# Designing a nanobody against small ribosomal subunit protein bS6

Target, small ribosomal subunit protein bS6: MPISPQGGEKMLKYEVMVILDAALEEAQKESTIEAVKGIIAQDGEVSNVDVWGTRKLAYPIQKKREGYYAVIEFTASPELPKELDRRLKISENVMRHMIVKKDEK

Starting nanobody, numbered sequentially along its chain: ELQLVESGGGLVQAGGSLTVSCAASGFTLSDYFSGWSRQAPGKERELVAAILPGGTTLYADTVKGRFTISRDNAKNTLYLQMNSLKPEDTAMYYCAKYEQDGVLWHPYWGQGTQVTVSG

The predicted pose of the binder on its target:
């Protein structure tokens, strides 16, 4: 595809799954999810947040056996996922994340 | 050639059970994040169940306790066992393999198998 000027000419659909430390207080879990939404809102729009709650992990992450899962659906410029990934990698409260492109079927 | 072939859909009465299958070929399914999504008429595709990197299983709240995702590595096949089916579970069910390309995970979809719950 040709490279477009930045600034909203093309918006694509994505989702991000985040896994938080289940031992966080509820207020910290809520604020972490709101922070993720805030990052997305800088160059996109959140369309849905689906909190899946605490689940057992098949393997430990950081020696934890449970994680708190949420899936956030959004539209954004093609540049946003790289910035979102960068910010999530340095977030203390996010143990794992996966950004998925949803632009087909 | 990479393929994902869903099967096992059909018409079932509310409260009934159904298992759908996704046969993978051309790659080893256990090497990848995989899952089931569904798309009801007029709605966007939504993730229903997944096996994440590391083997953790996940379920959307709307199906938790009723659906079970599993994988048979010897048959290279992903399954979704659906119990206590409701009319709102009616949808086209797709399996996906997710590949990472840079920071994004990219779904590769099968063709889907229709599940219709009457009553």
């Amino acid at each position: 595809m040709p490279i477009s000027p930045q600034g909203g000419e093309k918006m694509l659909k994505y989702e991000v799954m985040v896994i938080l430390d289940a031992a966080l207080e509820e207020a910290q879990k809520e604020s972490t999810i709101e922070a993720v939404k805030g990052i997305i809102a800088q160059d996109g729009e959140v369309s849905n947040v689906d909190v899946w709650g605490t689940r057992k992990l098949a393997y430990p992450i950081q020696k934890k056996r449970e994680g708190y899962y949420a899936v956030i659906e959004f539209t954004a410029s093609p540049e946003l996922p790289k910035e979102l990934d960068r910010r999530l990698k340095i977030s203390e409260n996010v143990m794992r994340h996966m950004i998925v492109k949803k632009d087909e079927k | 050639e990479l393929q994902l072939v869903e099967s096992g859909g059909g018409l079932v009465q509310a409260g009934g059970s159904l298992t759908v299958s996704c046969a993978a070929s051309g790659f080893t399914l256990s090497d990848y994040f995989s899952g089931w999504s569904r798309q009801a008429p007029g709605k966007e595709r939504e993730l229903v169940a997944a096996i994440l990197p590391g083997g953790t299983t996940l379920y959307a709240d709307t199906v938790k306790g009723r659906f079970t995702i599993s994988r048979d590595n010897a048959k290279n096949t992903l399954y979704l066992q659906m119990n206590s089916l409701k009319p709102e579970d009616t949808a086209m069910y797709y399996c996906a393999k997710y590949e990472q390309d840079g920071v994004l995970w990219h779904p590769y979809w099968g063709q889907g198998t229709q599940v219709t719950v009457s009553g």

All structures and binding outcomes here are computed predictions, not laboratory measurements.

## The binder's three CDR loops

Problem: The first mutant combines p.Leu52Trp, p.Leu104Gln and p.Pro107Tyr. Binder Leu104, in CDR3, rests against target Tyr14, Pro81, Ile99 and Lys101. Binder Leu52 (CDR2) only grazes target Tyr69 and Met98, and binder Pro107 (CDR3) skims target Val100 and Lys101. True or false: this mutant is predicted to bind less tightly than the starting design?

Solution: True, it is modelled to bind less tightly, and no reliable complex emerges. A polar amide may suit Leu104's largely nonpolar surroundings poorly, but the three effects cannot be separated.

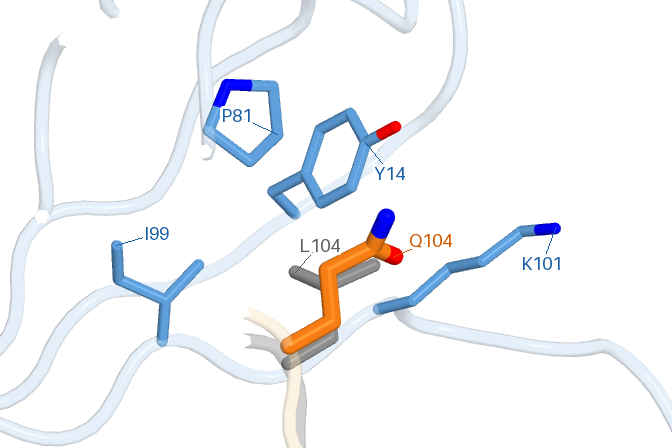
The site of p.Leu104Gln, with the old side chain gray, the new one orange, and target Tyr14, Pro81, Ile99 and Lys101 blue. Here and below, any dashes link polar atoms that lie close in one sampled model; the text follows the consensus of the predictions, so the two can differ.

Problem: Next come p.Leu52Ile, p.Leu58Phe and p.Pro107Asp. Of these binder positions, only Leu58 in CDR2 is firmly engaged, against target Met17, Trp52 and Tyr69. True or false: these mutations would cost the binder some predicted binding?

Solution: True, predicted binding is lost, and the starting design stays. The mutant's placement is uncertain. A rigid ring might fit worse than Leu58 does, though either other mutation could be responsible.

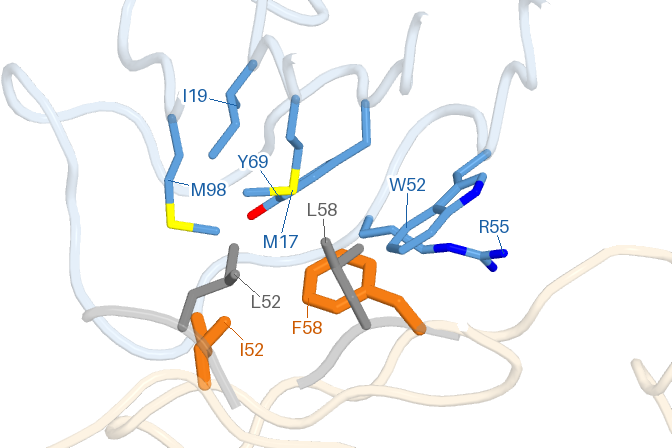
Mutations p.Leu58Phe and p.Leu52Ile among target Met17, Ile19, Trp52, Arg55, Tyr69 and Met98.

Problem: Binder Trp105, in CDR3, lies over target Met98, Ile99 and Val100, and its backbone hydrogen-bonds to the target backbone at Ile99 and Lys101. In which direction does p.Trp105Tyr push predicted binding?

Solution: Upward, making this the best design so far. Tyrosine keeps the same packing and backbone bonds, while binder Ala60 loses contact with target Trp52. The contacts do not explain the gain, though the smaller ring may sit more comfortably on this strand.

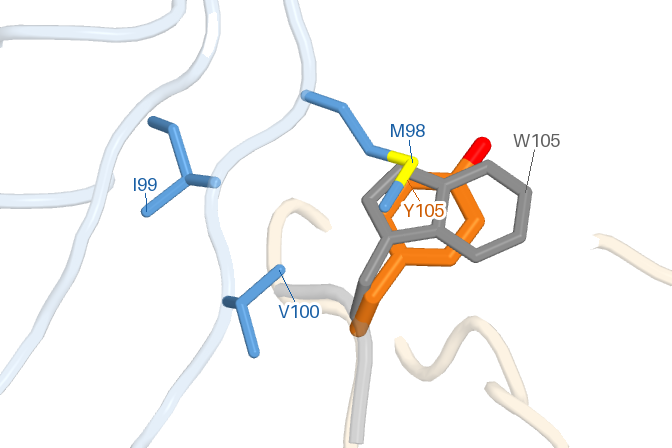
Mutation p.Trp105Tyr beside target Met98, Ile99 and Val100.

Problem: Binder Phe33, in CDR1, leans on target Met98. True or false: the p.Phe33Leu mutant is expected to bind less tightly than the best design so far?

Solution: True, its computed binding is weaker, so Phe33 stays. No dependable pose is found. Aromatic rings pair well with methionine, and leucine probably offers less reach and surface.

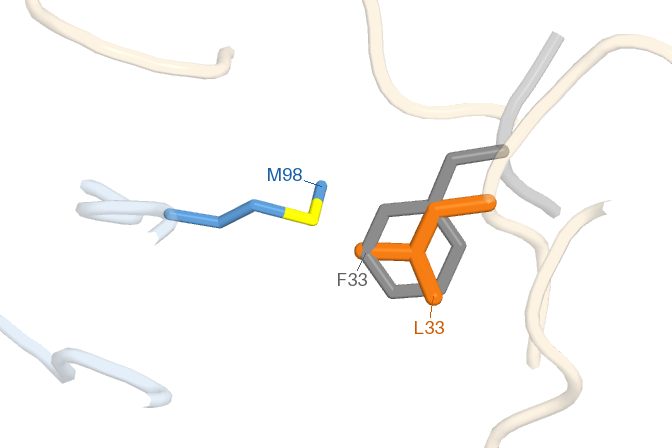
Mutation p.Phe33Leu next to target Met98.

Problem: Binder Leu104 sits among target Tyr14, Pro81, Ile99 and Lys101. True or false: p.Leu104Phe would cost some predicted binding?

Solution: True, predicted binding drops and leucine stays. The new contacts cannot be read with confidence. Since phenylalanine is also hydrophobic, size or shape is the likely difficulty.

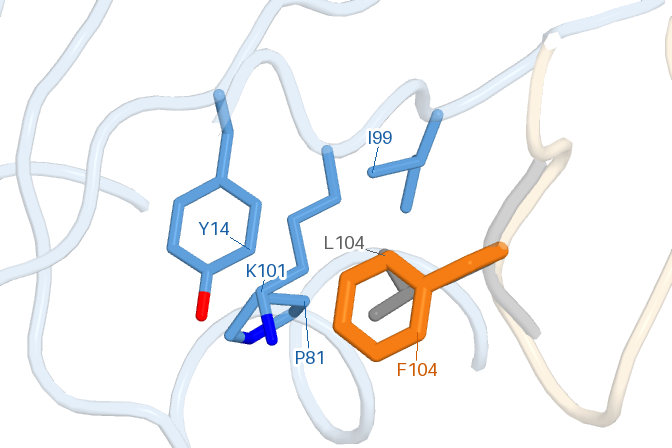
Mutation p.Leu104Phe among target Tyr14, Pro81, Ile99 and Lys101.

Problem: This mutant joins p.Thr56Tyr, p.Val103His and p.Pro107Gly. Binder Thr56 (CDR2) hydrogen-bonds to the backbone of target Ala58, and binder Val103 (CDR3) meets target Pro81, Lys82 and Asp85. Binder Pro107 just brushes target Val100, Lys101 and Asp103. In which direction does the trio push predicted binding?

Solution: Steeply downward, and none is kept. Without a trustworthy pose, the candidates include a lost hydrogen bond, a more polar side chain replacing valine, and a loop loosened by glycine.

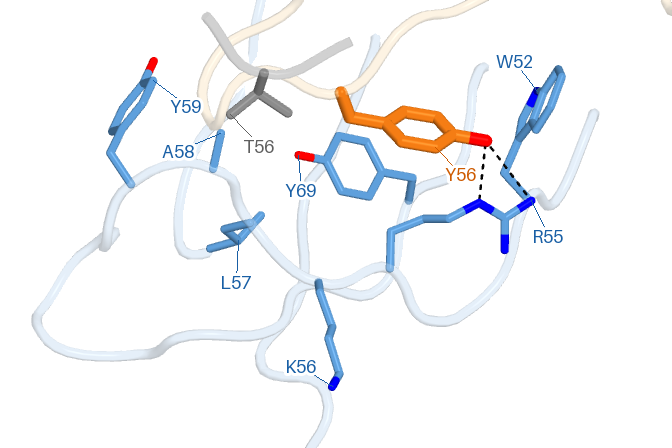
Mutation p.Thr56Tyr with target Trp52, Tyr69 and the stretch from Arg55 to Tyr59.

## CDR3 against the target's helix and strand

Problem: Binder Val103 rests on a target helix at Pro81, Lys82 and Asp85. True or false: p.Val103Asn alone is predicted to bind less tightly than the best design so far?

Solution: True, modelled binding is far weaker, so valine stays. The complex has no well-defined arrangement. Despite its charges, this patch probably favors a nonpolar partner for the proline ring and the lysine's hydrocarbon stem.

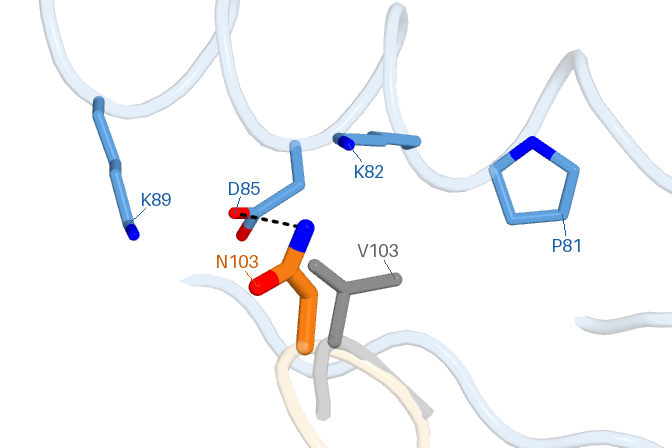
Mutation p.Val103Asn facing target Pro81, Lys82, Asp85 and Lys89.

Problem: Binder Tyr105 covers target Met98, Ile99 and Val100 and pairs with that strand's backbone. True or false: p.Tyr105Ile would cost predicted binding?

Solution: True, the predicted loss is large, and the mutation is dropped. No convincing pose remains. Hydrophobicity alone seems insufficient here, perhaps because a branched side chain cannot lie across the strand as a flat ring can.

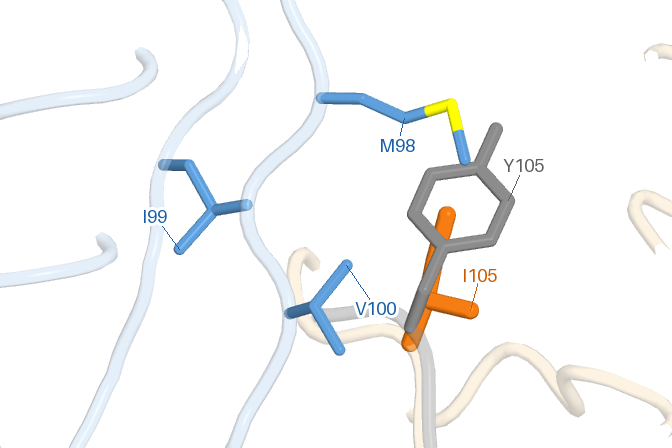
Mutation p.Tyr105Ile beside target Met98, Ile99 and Val100.

## CDR2 against the target's sheet and loop

Problem: Binder Leu58 nestles against target Met17, Trp52 and Tyr69. In which direction does p.Leu58Trp push predicted binding?

Solution: Downward, so leucine stays. The mutant cannot be placed reliably. Tryptophan may be too bulky for a site already flanked by aromatic rings, which would also fit the earlier mutant containing p.Leu58Phe.

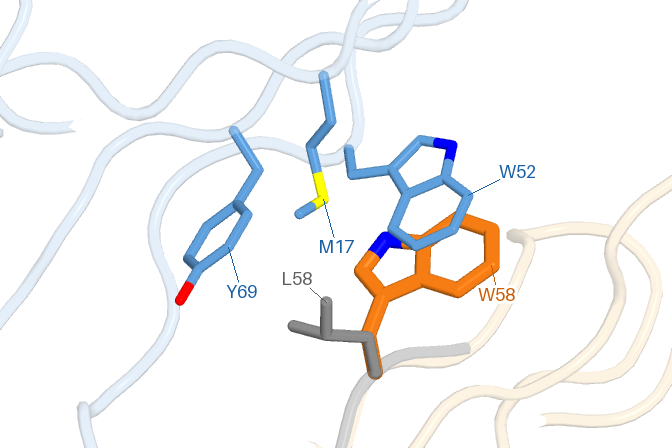
Mutation p.Leu58Trp, laid onto the earlier design's pose, with target Met17, Trp52 and Tyr69.

Problem: Binder Leu52 now makes no consistent contact with the target. True or false: the p.Leu52Glu mutant is expected to bind less tightly than the best design so far?

Solution: False; it is predicted to bind more tightly, and Glu52 is carried forward with Tyr105. The glutamate hydrogen-bonds to target Tyr69 and forms a salt bridge with target Arg96, which probably explains the gain. Elsewhere, binder Thr56 and Tyr98 gain packing on target Leu57 and Met98 respectively, and binder Asp61 no longer sits near the like charge of target Asp50.

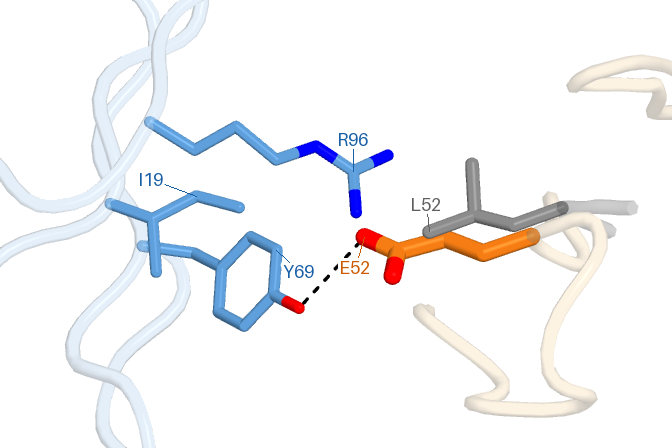
Mutation p.Leu52Glu with target Ile19, Tyr69 and Arg96.

Problem: Now p.Gly54Ser, p.Leu58Trp and p.Leu104Met arrive together. Binder Gly54 (CDR2) grazes target Ala58 and Tyr59. Binder Leu58 contacts target Met17, Trp52, Arg55 and Tyr69, while binder Leu104 contacts target Tyr14, Pro81, Ile99 and Lys101. True or false: the combination would cost predicted binding?

Solution: True, computed binding falls sharply, and all three are discarded. No credible complex appears. Because p.Leu58Trp is unfavorable alone, it plausibly contributes, but the others' share is unknown.

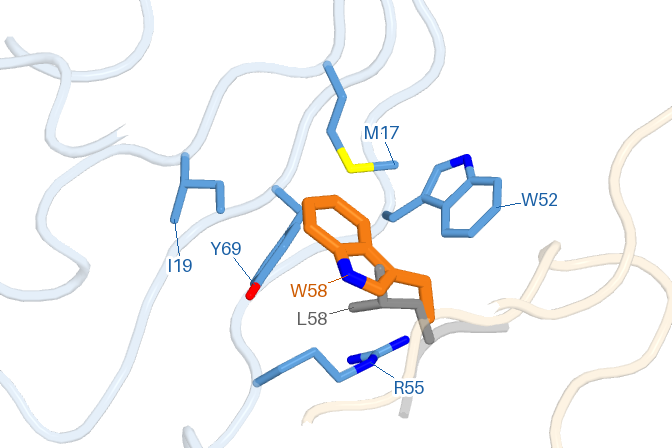
This mutant's p.Leu58Trp, laid onto the earlier design's pose, with target Met17, Ile19, Trp52, Arg55 and Tyr69.

Problem: Binder Gly54 only skims the target loop at Ala58 and Tyr59. In which direction does p.Gly54Tyr push predicted binding?

Solution: Nowhere; it stays about level, and glycine is retained. The new ring packs against target Tyr59, but binder Phe33 loses a contact with target Met17. The two changes may cancel.

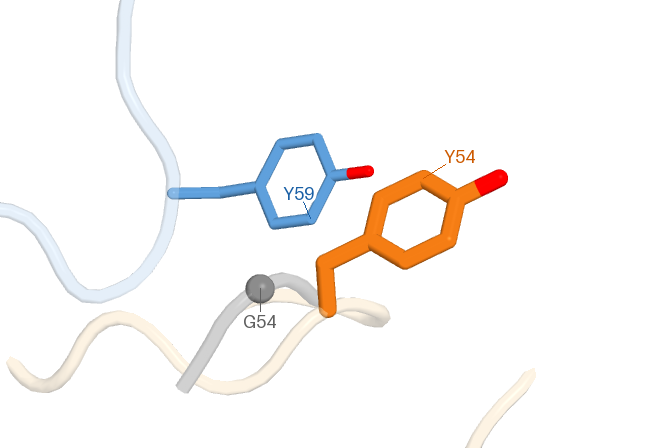
Mutation p.Gly54Tyr next to target Tyr59.

## Along the CDR3 contact surface

Problem: Binder Tyr105 still spans target Met98, Ile99 and Val100, with backbone bonds to target Ile99 and Lys101. True or false: p.Tyr105Asn is predicted to bind less tightly than the best design so far?

Solution: True, modelled binding is much weaker, and tyrosine stays. The pose becomes uncertain. A short polar side chain probably covers too little of this hydrophobic strand.

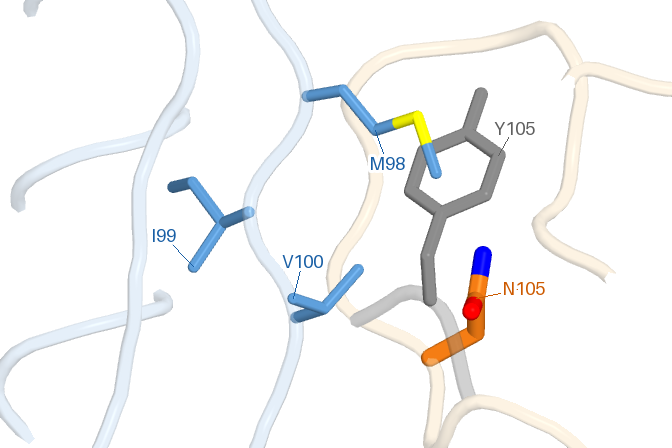
Mutation p.Tyr105Asn beside target Met98, Ile99 and Val100.

Problem: This mutant carries p.Thr57Gln, p.Val103Phe and p.His106Tyr. Binder Thr57 (CDR2) brushes target Arg55, binder Val103 rests on target Pro81 and Asp85, and binder His106 (CDR3) lies against target Lys101. True or false: these mutations would cost predicted binding?

Solution: False; predicted binding improves, and all three join the best design so far. Binder Phe103 reaches target Lys82 as well as Pro81 and Asp85, while binder Gln57 and Tyr106 keep their predecessors' partners. Binder Leu104 loses its contacts with target Tyr14, Pro81 and Lys101. Broader aromatic packing may outweigh that loss, but no single mutation can be credited.

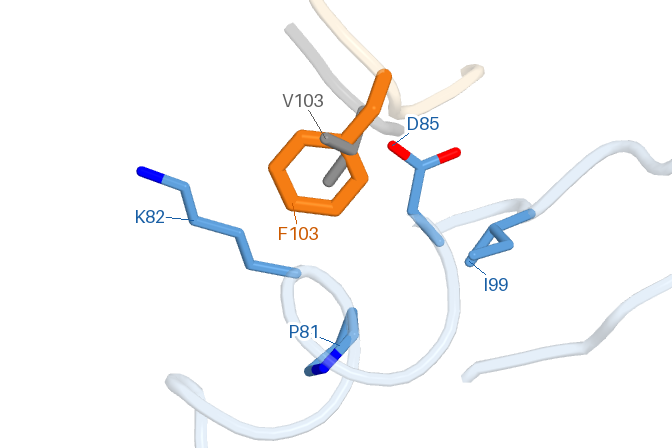
Mutation p.Val103Phe with target Pro81, Lys82, Asp85 and Ile99.

Problem: Binder Leu104 now packs only against target Ile99. In which direction does p.Leu104Trp push predicted binding?

Solution: Downward, so leucine remains. Yet tryptophan contacts target Tyr14, Pro81, Ile99 and Lys101, and binder Phe103 gains contact with target Ile99. These additions do not explain the decline. As with p.Leu104Phe, a bulky ring may fit only with strain.

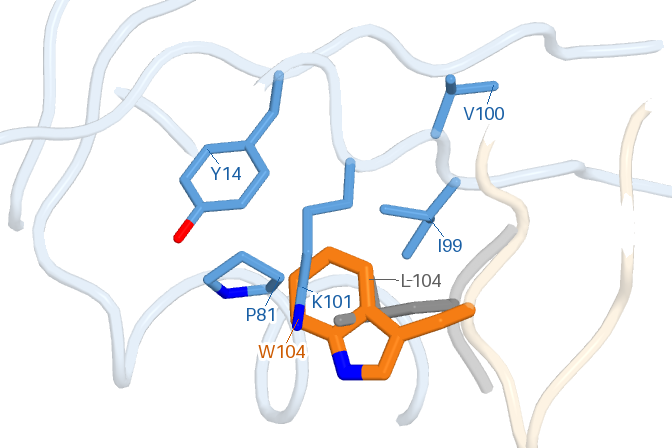
Mutation p.Leu104Trp among target Tyr14, Pro81, Ile99, Val100 and Lys101.

Problem: Binder Tyr105 retains its backbone pairing and its packing on target Met98, Ile99 and Val100. True or false: p.Tyr105Gln is expected to bind less tightly than the best design so far?

Solution: True, computed binding weakens, and the mutation is dropped. Glutamine keeps the backbone bonds and contacts target Met98 and Val100, but no longer packs against Ile99. Binder Glu52 also loses its salt bridge to target Arg96, and binder Tyr98 leaves target Met98. This suggests that an aromatic ring here helps steady neighboring contacts.

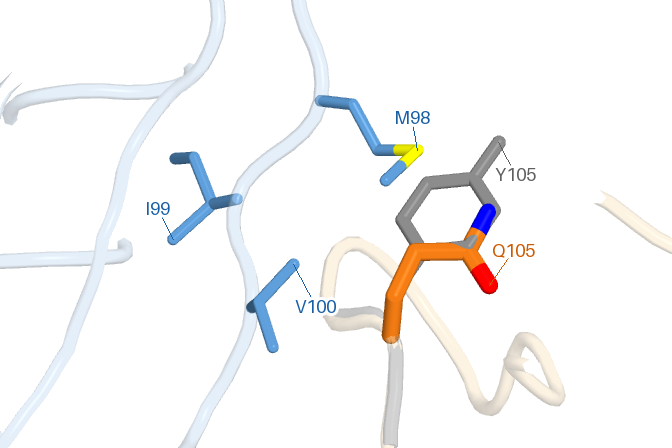
Mutation p.Tyr105Gln beside target Met98, Ile99 and Val100.

## The whole interface

The best design overall carries p.Leu52Glu, p.Thr57Gln, p.Val103Phe, p.Trp105Tyr and p.His106Tyr. It is predicted to bind far better than the starting design, with a confidently modelled interface.

Final sequence: ELQLVESGGGLVQAGGSLTVSCAASGFTLSDYFSGWSRQAPGKERELVAAIEPGGTQLYADTVKGRFTISRDNAKNTLYLQMNSLKPEDTAMYYCAKYEQDGFLYYPYWGQGTQVTVSG

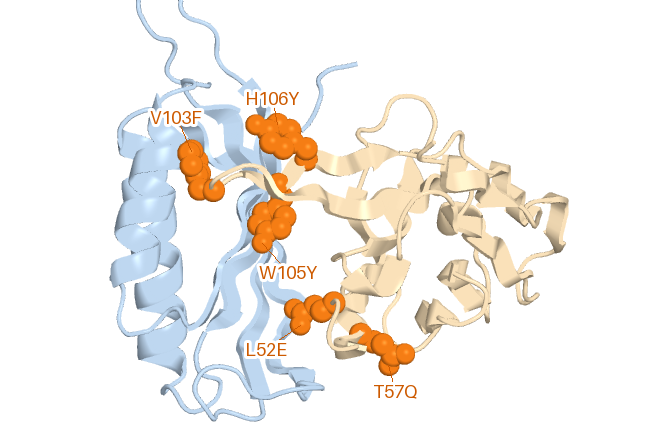
The final complex, with the target pale blue, the binder pale orange, and side chains that differ from the start as orange spheres.

The predictions favor a CDR3 that pairs its backbone with target Ile99 and Lys101 and lays an aromatic ring across that strand from binder position 105, where tyrosine does best of those tried. They also favor glutamate at binder position 52, facing target Tyr69 and Arg96, and phenylalanine over leucine at binder position 33, against target Met98. Binder position 103 appears to suit a nonpolar side chain on the target helix, although phenylalanine there is tested only alongside binder Gln57 and Tyr106.

Leucine remains the preferred side chain at binder positions 58 and 104. The predictions argue against bulky rings at those two sites, even when they add contacts, against asparagine at binder position 103, and against giving up the aromatic ring at binder position 105.